Our target is a restriction endonuclease type IV Mrr domain-containing protein from Gammaproteobacteria, possibly just one domain of it. The site is a largely hydrophobic surface of helices and loops, with charged residues alongside.

The target sequence: MTEEQKEAIQNFFKSLKVLKRMGIVRSDVVLGDIGEFLCTFAFPGLQLMTEKTNEGYDAYFNNKKVQIKYSNSRDAKNIDLGKPDKYQELIIVLGKNSAHRMAGELDVDYVFYRYSSSEVIENFKVASGYKLSKTKHFKKAEKRYKINA

Our starting minibinder, 71 residues long: SREERDEEAANAVLSAARNFLFLLRAKGPSEKKVRKTFQIFEKLLEKVFKKSGNQKLLKKYQKELFKIFSQ

Structure prediction before any mutation:
């Protein structure tokens, strides 16, 4: 990630903070794209798919198909983890406002969790598919990132 | 004043759009993706001026948003 890209992320969130304070937006707009972009910084060598297809994954990393999910909502709704038979790894990106943040994670802007598809199947199955609930993450964040430090 | 607050919010929308589009274009987005992104920020501009109803300023900032997306 270039310094210009880091500055653009910082300025985007600065503007979004203003809009939230003024009541124009209630949550971050275009959140999925920001989560994917942050993954290219947090995981050097991760390559986003340039043309989106409905394949059930968003990127390649170490020759593996990677699905990326992002949340920055204070709403405690479960995060949909997609279809683990379509990807080999899952990266979950939690922003500072995510209700899914653990208590020890509040001092950084982003945390990144990385699961294999097998781990998703074994730990996050619910009646309607695969979901991450507020009540439990079974592993520690693999990466932590602070944009404004 | 109401007008000053609306323009501050509108400028924040333009800044958010400019920075987001810079990041988005590095990913090689489809025309459909860029068009949907424009619509998101255009709706935010409409919301900024909804209470005042200031159509002249809304049109001014819509033109600026279109310029950002036309580069």
């Amino acid at each position: 990630m270039t310094e210009e890209q880091k500055e653009a992320i910082q300025n985007f969130f600065k503007s979004l903070k203003v809009l939230k304070r003024m009541g124009i937006v209630r949550s971050d707009v275009v959140l999925g794209d920001i989560g994917e972009f942050l993954c290219t910084f947090a995981f050097p060598g991760l390559q986003l798919m340039t043309e989106k297809t409905n394949e059930g994954y968003d990127a390649y990393f170490n020759n593996k198909k990677v699905q990326i999910k992002y949340s920055n909502s204070r709403d405690a709704k479960n995060i949909d983890l997609g279809k683990p038979d379509k990807y080999q790894e899952l990266i979950i990106v939690l922003g500072k406002n995510s209700a899914h943040r653990m208590a020890g994670e509040l001092d950084v802007d982003y945390v990144f969790y990385r699961y294999s598809s097998s781990e998703v199947i074994e730990n996050f199955k619910v009646a309607s598919g695969y979901k991450l609930s507020k009540t439990k993450h079974f592993k520690k964040a693999e990466k932590r990132y602070k944009i404004n430090a | 004043s109401r007008e000053e607050r609306d323009e501050e919010a509108a400028n924040a929308v333009l800044s958010a759009a400019r920075n987001f589009l810079f990041l988005l274009r590095a990913k090689g987005p489809s025309e459909k993706k860029v068009r949907k992104t424009f619509q998101i920020f255009e709706k935010l501009l409409e919301k900024v001026f909804k209470k005042s109803g200031n159509q002249k300023l809304l049109k001014k900032y819509q033109k600026e948003l279109f310029k950002i997306f036309s580069q």

The binder's first helix lies across target F12, L19 and F37, while its second meets the target loop at I24 and V25. However plausible they look, all the structures and binding effects here are computed, not measured. Each step changes the parent, meaning the best binder so far.

## Step 1

We begin with F to I at position 22 and L to I at position 44. F22 rests on target E4, Q5 and A8, and L44 on target V25. The pair is predicted to be neutral, so the parent stays. I22 loses target Q5, I44 adds target V29, and binder K47 leaves target I24, perhaps an even trade.

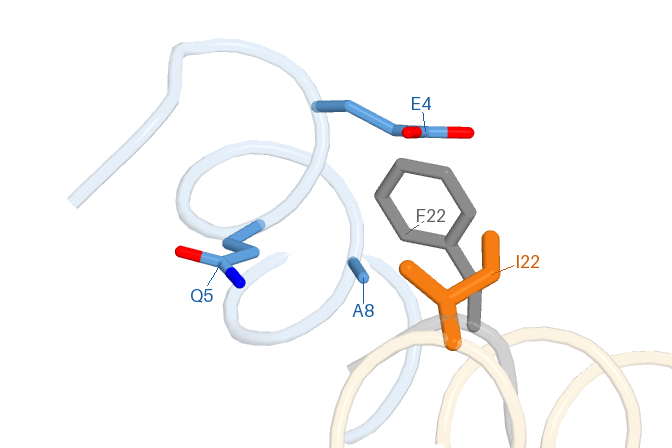
F to I at position 22, with the old side chain gray, the new one orange, and target E4, Q5 and A8 blue. Dashes in these pictures mark polar contacts in a single prediction; the text counts only contacts that most of the models share.

## Step 2

Next come F to Y at position 20, against target F12, and I to T at position 40, which grazes target V30. This design outperforms in silico and becomes the parent. Y20 keeps target F12, adds L31 and F37, and hydrogen-bonds to the D33 backbone. T40 also meets target L31, and binder K33 pairs with target E51. Tyrosine plausibly suits a hydrophobic patch with a polar edge, though either change could be responsible.

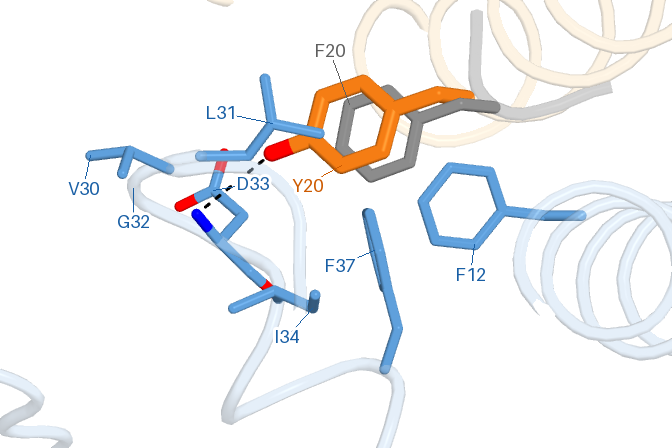
F to Y at position 20, near target F12, L31, D33 and F37.

## Step 3

Now take A to W at position 9, touching target M22, and N to F at position 19, touching target A8, N11 and F12. By the model, binding is far less likely, and no reliable arrangement emerges. The large rings may simply not fit.

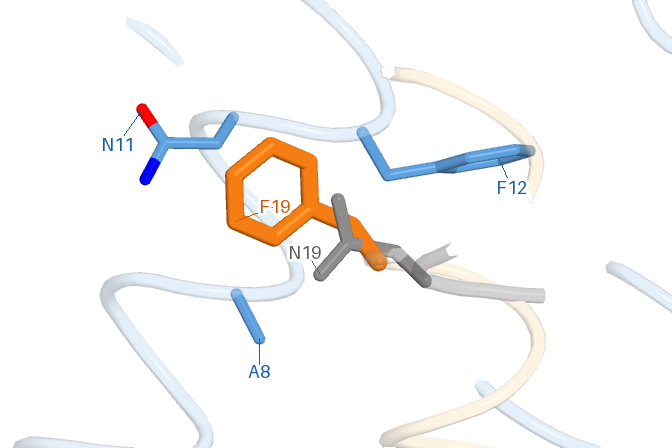
N to F at position 19, near target A8, N11 and F12.

## Step 4

We try N to L at position 19, over that same patch, with A to L at position 26, which skims target Q5. The modelled interaction gets weaker. L19 keeps asparagine's partners and L26 settles against Q5, but binder L23 loses target Q5 and binder A12 loses target V18. The leucines may disturb how the helix sits.

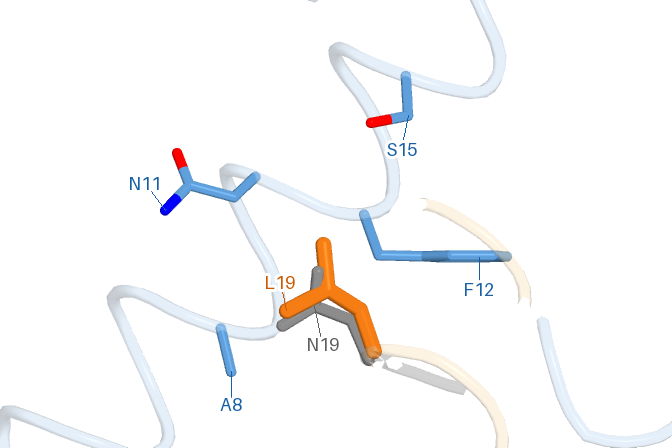
N to L at position 19, near target A8, N11, F12 and S15.

## Step 5

Here we have A to F at position 9, against target M22, and P to H at position 29, a loop residue just reaching target E51. The variant underperforms in silico. F9 retains M22 and H29 finds target L48, while binder K27 loses salt bridges to target D33 and E36, and binder Y20 its backbone hydrogen bond. Added bulk or a looser loop could be the cause.

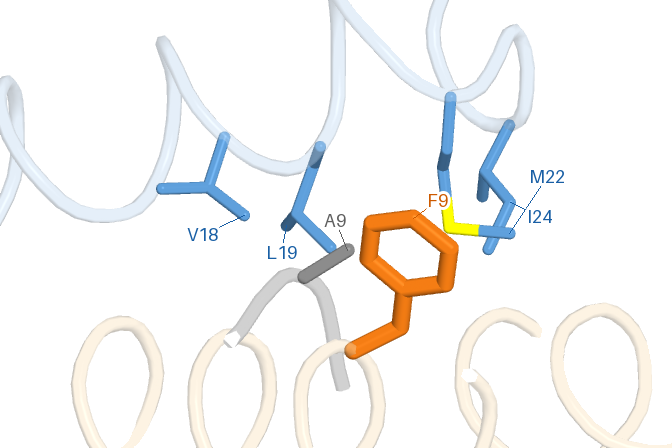
A to F at position 9, near target V18, L19, M22 and I24.

## Step 6

N to L at position 19 returns, facing target A8, N11 and F12, now with L to K at position 24, which brushes target D33 and F37. This is predicted to be strongly deleterious, and the binder cannot be placed with confidence. That leaves no contacts to explain why.

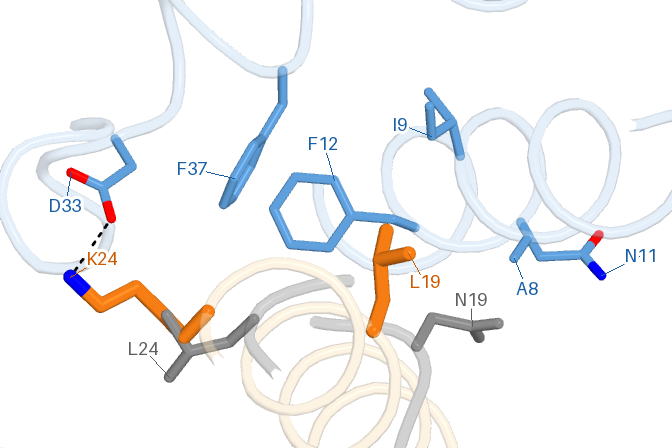
N to L at position 19 and L to K at position 24, near target A8, F12, D33 and F37.

## Step 7

Consider R to Q at position 2 and V to K at position 34, one in each helix, neither consistently touching the target. The modelled interaction is essentially unchanged. The new residues also stay clear, which probably explains it, although binder K33 and L44 lose target E51 and V25, respectively.

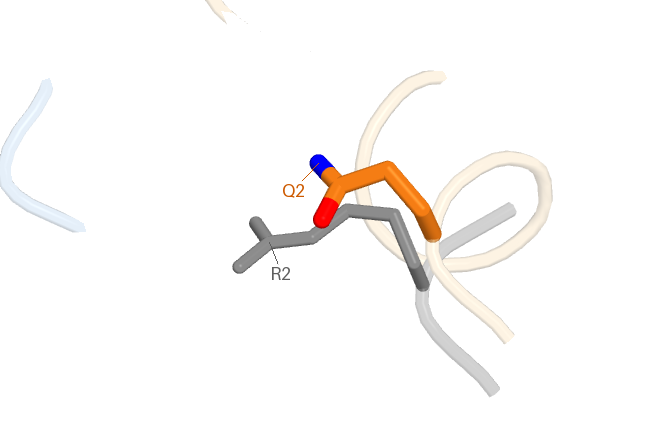
R to Q at position 2, with no target residue close enough to draw.

## Step 8

Next are K to A at position 27 and P to A at position 29. K27 lies on target F37 and forms salt bridges with D33, E36 and E51; P29 grazes that last glutamate. The changes are predicted to be neutral. A27 touches target T40, A29 has no lasting partner, and the bridges vanish along with binder Y20's backbone bond. New contacts, from binder L23 to target F41 and binder S30 to the target T50 backbone, may compensate.

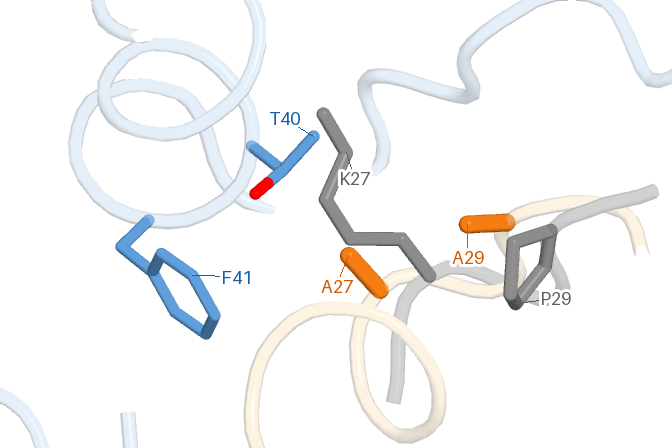
K to A at position 27 and P to A at position 29, near target T40 and F41, with the old binder overlaid on the new pose.

## Step 9

We pair N to S at position 19, on target A8, N11 and F12, with K to R at position 27, among those acidic residues. Binding is about as likely as before, by the model. S19 keeps A8 and F12, while R27 bridges to target D33 and E36 and reaches L48 and the M49 backbone. Both probably preserve enough of the original chemistry.

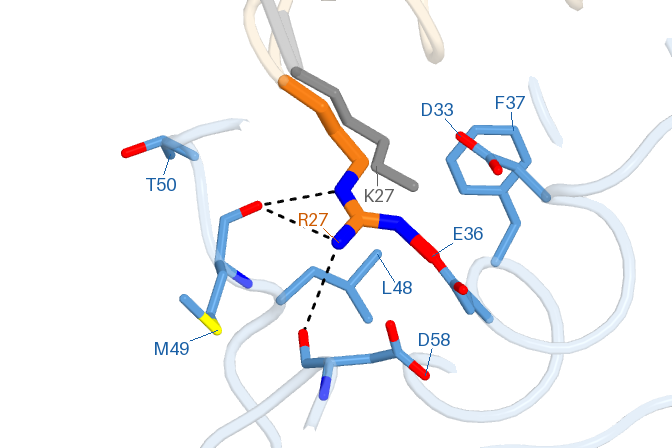
K to R at position 27, near target D33, E36, F37, L48 and M49.

## Step 10

Still on the step 2 parent, we make N to G at position 19, over target A8, N11 and F12, and L to F at position 24, lightly touching target D33 and F37. The design underperforms in silico. G19 hardly reaches A8, and F24 leans on D33 while binder Y20 loses its backbone bond and target F37. Glycine may cost both packing and helix stability.

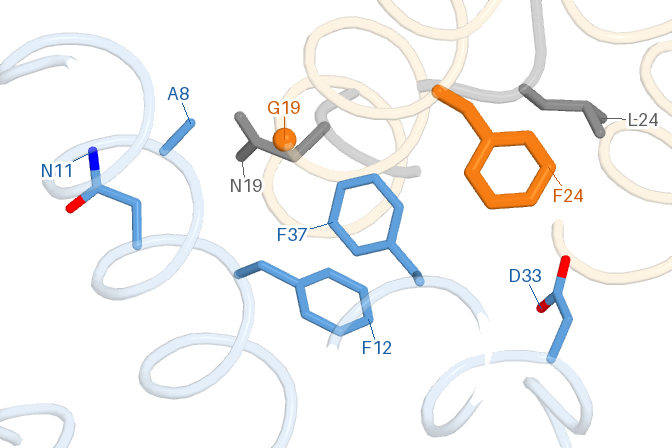
N to G at position 19 and L to F at position 24, near target A8, F12, D33 and F37.

## Step 11

Now come A to G at position 9, beside target M22, and L to G at position 23, nestled among target Q5, A8, I9 and F37. The modelled interaction weakens. Both glycines make only glancing contact, and the binder shifts, probably reflecting lost hydrophobic packing and a floppier helix.

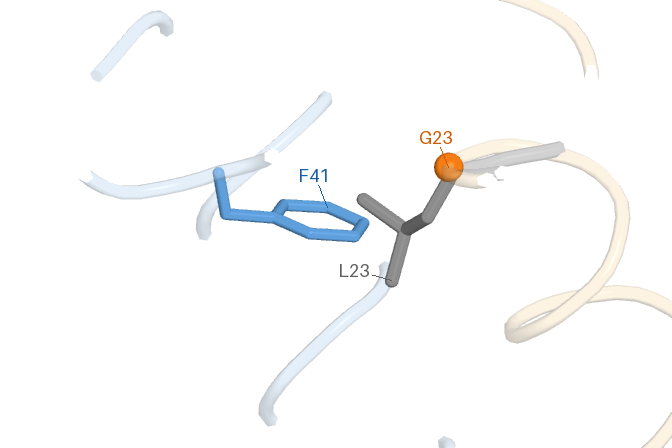
L to G at position 23, near target F41, with the old binder overlaid on the new pose.

## Step 12

Take A to R at position 16, against target F12, and L to K at position 44, against target V25. The variant underperforms badly in silico, yielding no dependable complex. Arginine may be too large and charged for that hydrophobic spot, and lysine may be repelled by nearby target R26.

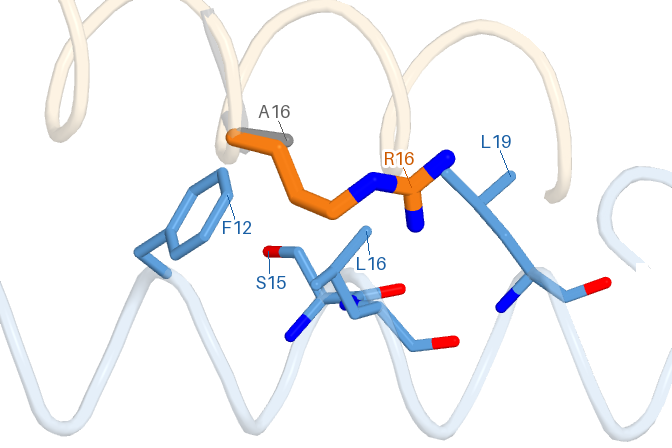
A to R at position 16, overlaid on the earlier pose, near target F12, S15, L16 and L19.

## Step 13

We try S to N at position 15, which hydrogen-bonds to the target's own S15, and L to F at position 23, among target Q5, A8, I9 and F37. Together they are predicted to be deleterious. F23 keeps leucine's partners, but N15 loses the hydrogen bond. That loss, or crowding by the ring, may account for it.

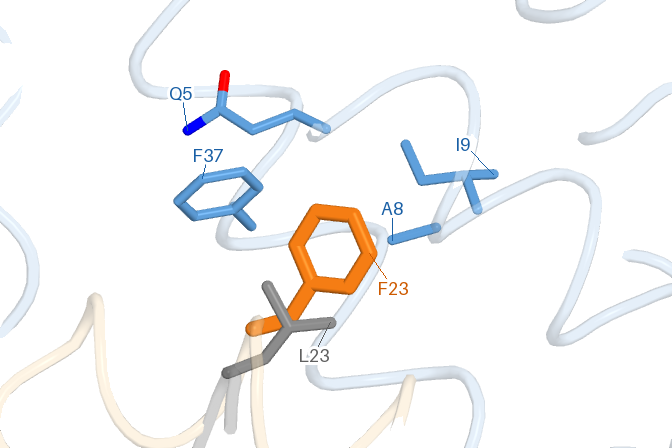
L to F at position 23, near target Q5, A8, I9 and F37.

## Step 14

Next are L to Y at position 24, skimming target D33 and F37, and L to D at position 44, resting on target V25. The modelled interaction gets stronger, and this becomes the parent. Y24 lies against D33, and D44 forms a salt bridge with target R26. Binder Y20 now hydrogen-bonds to the side chain of D33 instead of its backbone. Charge pairing is an attractive explanation, but neither change is tested alone.

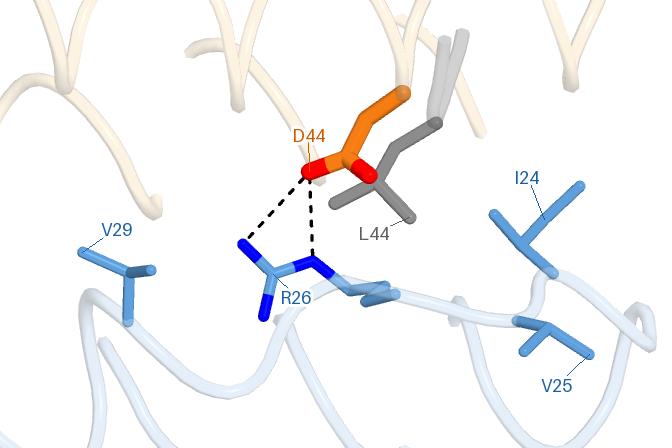
L to D at position 44, near target I24, V25, R26 and V29.

## Step 15

Here we make P to A at position 29, now clear of the target, and K to R at position 47, which touches target I24 and hydrogen-bonds to the V25 backbone. The variant matches the parent in silico and is not kept. A29 stays clear, and R47 loses I24 but retains the bond, which may suffice.

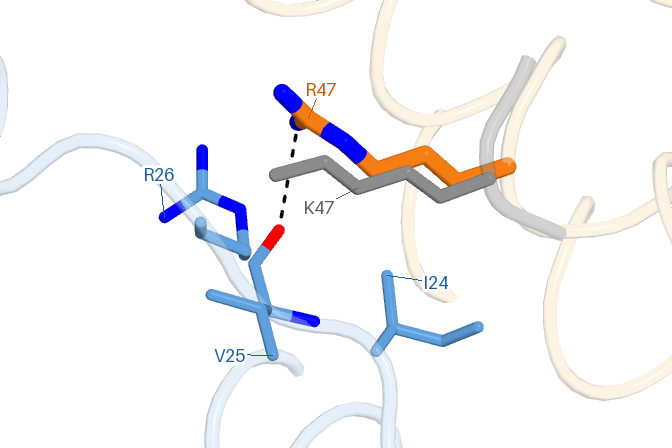
K to R at position 47, near target I24, V25 and R26.

## Step 16

Consider S to Q at position 15, bonded to target S15, and D to W at position 44, paired with target R26. By the model, this design is less likely to bind. W44 spreads over target L16, L19, I24 and V25, but the salt bridge goes, and Q15 scarcely reaches its partner. Extra hydrophobic contact apparently cannot replace those polar interactions.

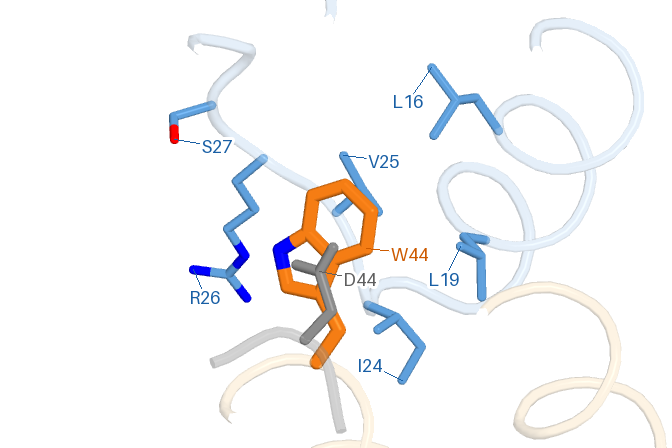
D to W at position 44, near target L16, L19, I24, V25 and R26.

## Step 17

We turn to E to R at position 3, away from the interface, and E to I at position 8, against target M22. The pair is predicted to be neutral. R3 finds no stable partner and I8 keeps M22, suggesting that this contact needs no charge.

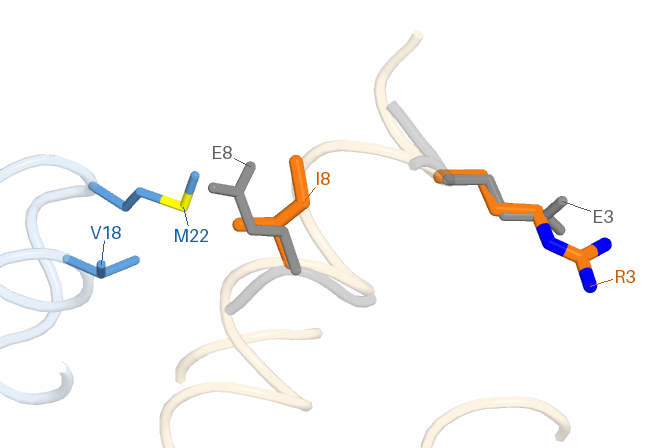
E to I at position 8 and E to R at position 3, with target V18 and M22.

## The design and its lessons

The best design is the one from step 14, which far outperforms the start in silico. It carries F to Y at position 20, L to Y at position 24, I to T at position 40 and L to D at position 44.

Its sequence: SREERDEEAANAVLSAARNYLFLYRAKGPSEKKVRKTFQTFEKDLEKVFKKSGNQKLLKKYQKELFKIFSQ

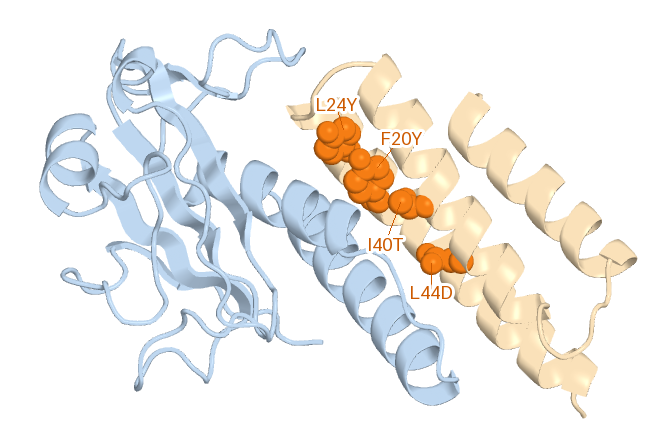
The final complex, with the target pale blue, the binder pale orange, and side chains that differ from the start as orange spheres.

So what does this target want? Along the binder's first helix, the predictions favor compact residues at 12, 13 and 16 against target F12, V18 and L19, with alanine at 9, serine at 15, a small polar residue at 19 and leucine at 23. They favor tyrosines at 20 and 24, beside target D33. On the second helix, they favor threonine at 40, aspartate at 44 facing target R26, and lysine or arginine at 47 to bond with the target's loop backbone.

Binder positions 8, 22 and 27 appear more forgiving. Because the changes come in pairs, each preference is an inference, but the predictions argue against bulky residues at 9 and 16, glycines on the contacting helix face, longer side chains at 15, and lysine at 24 or 44.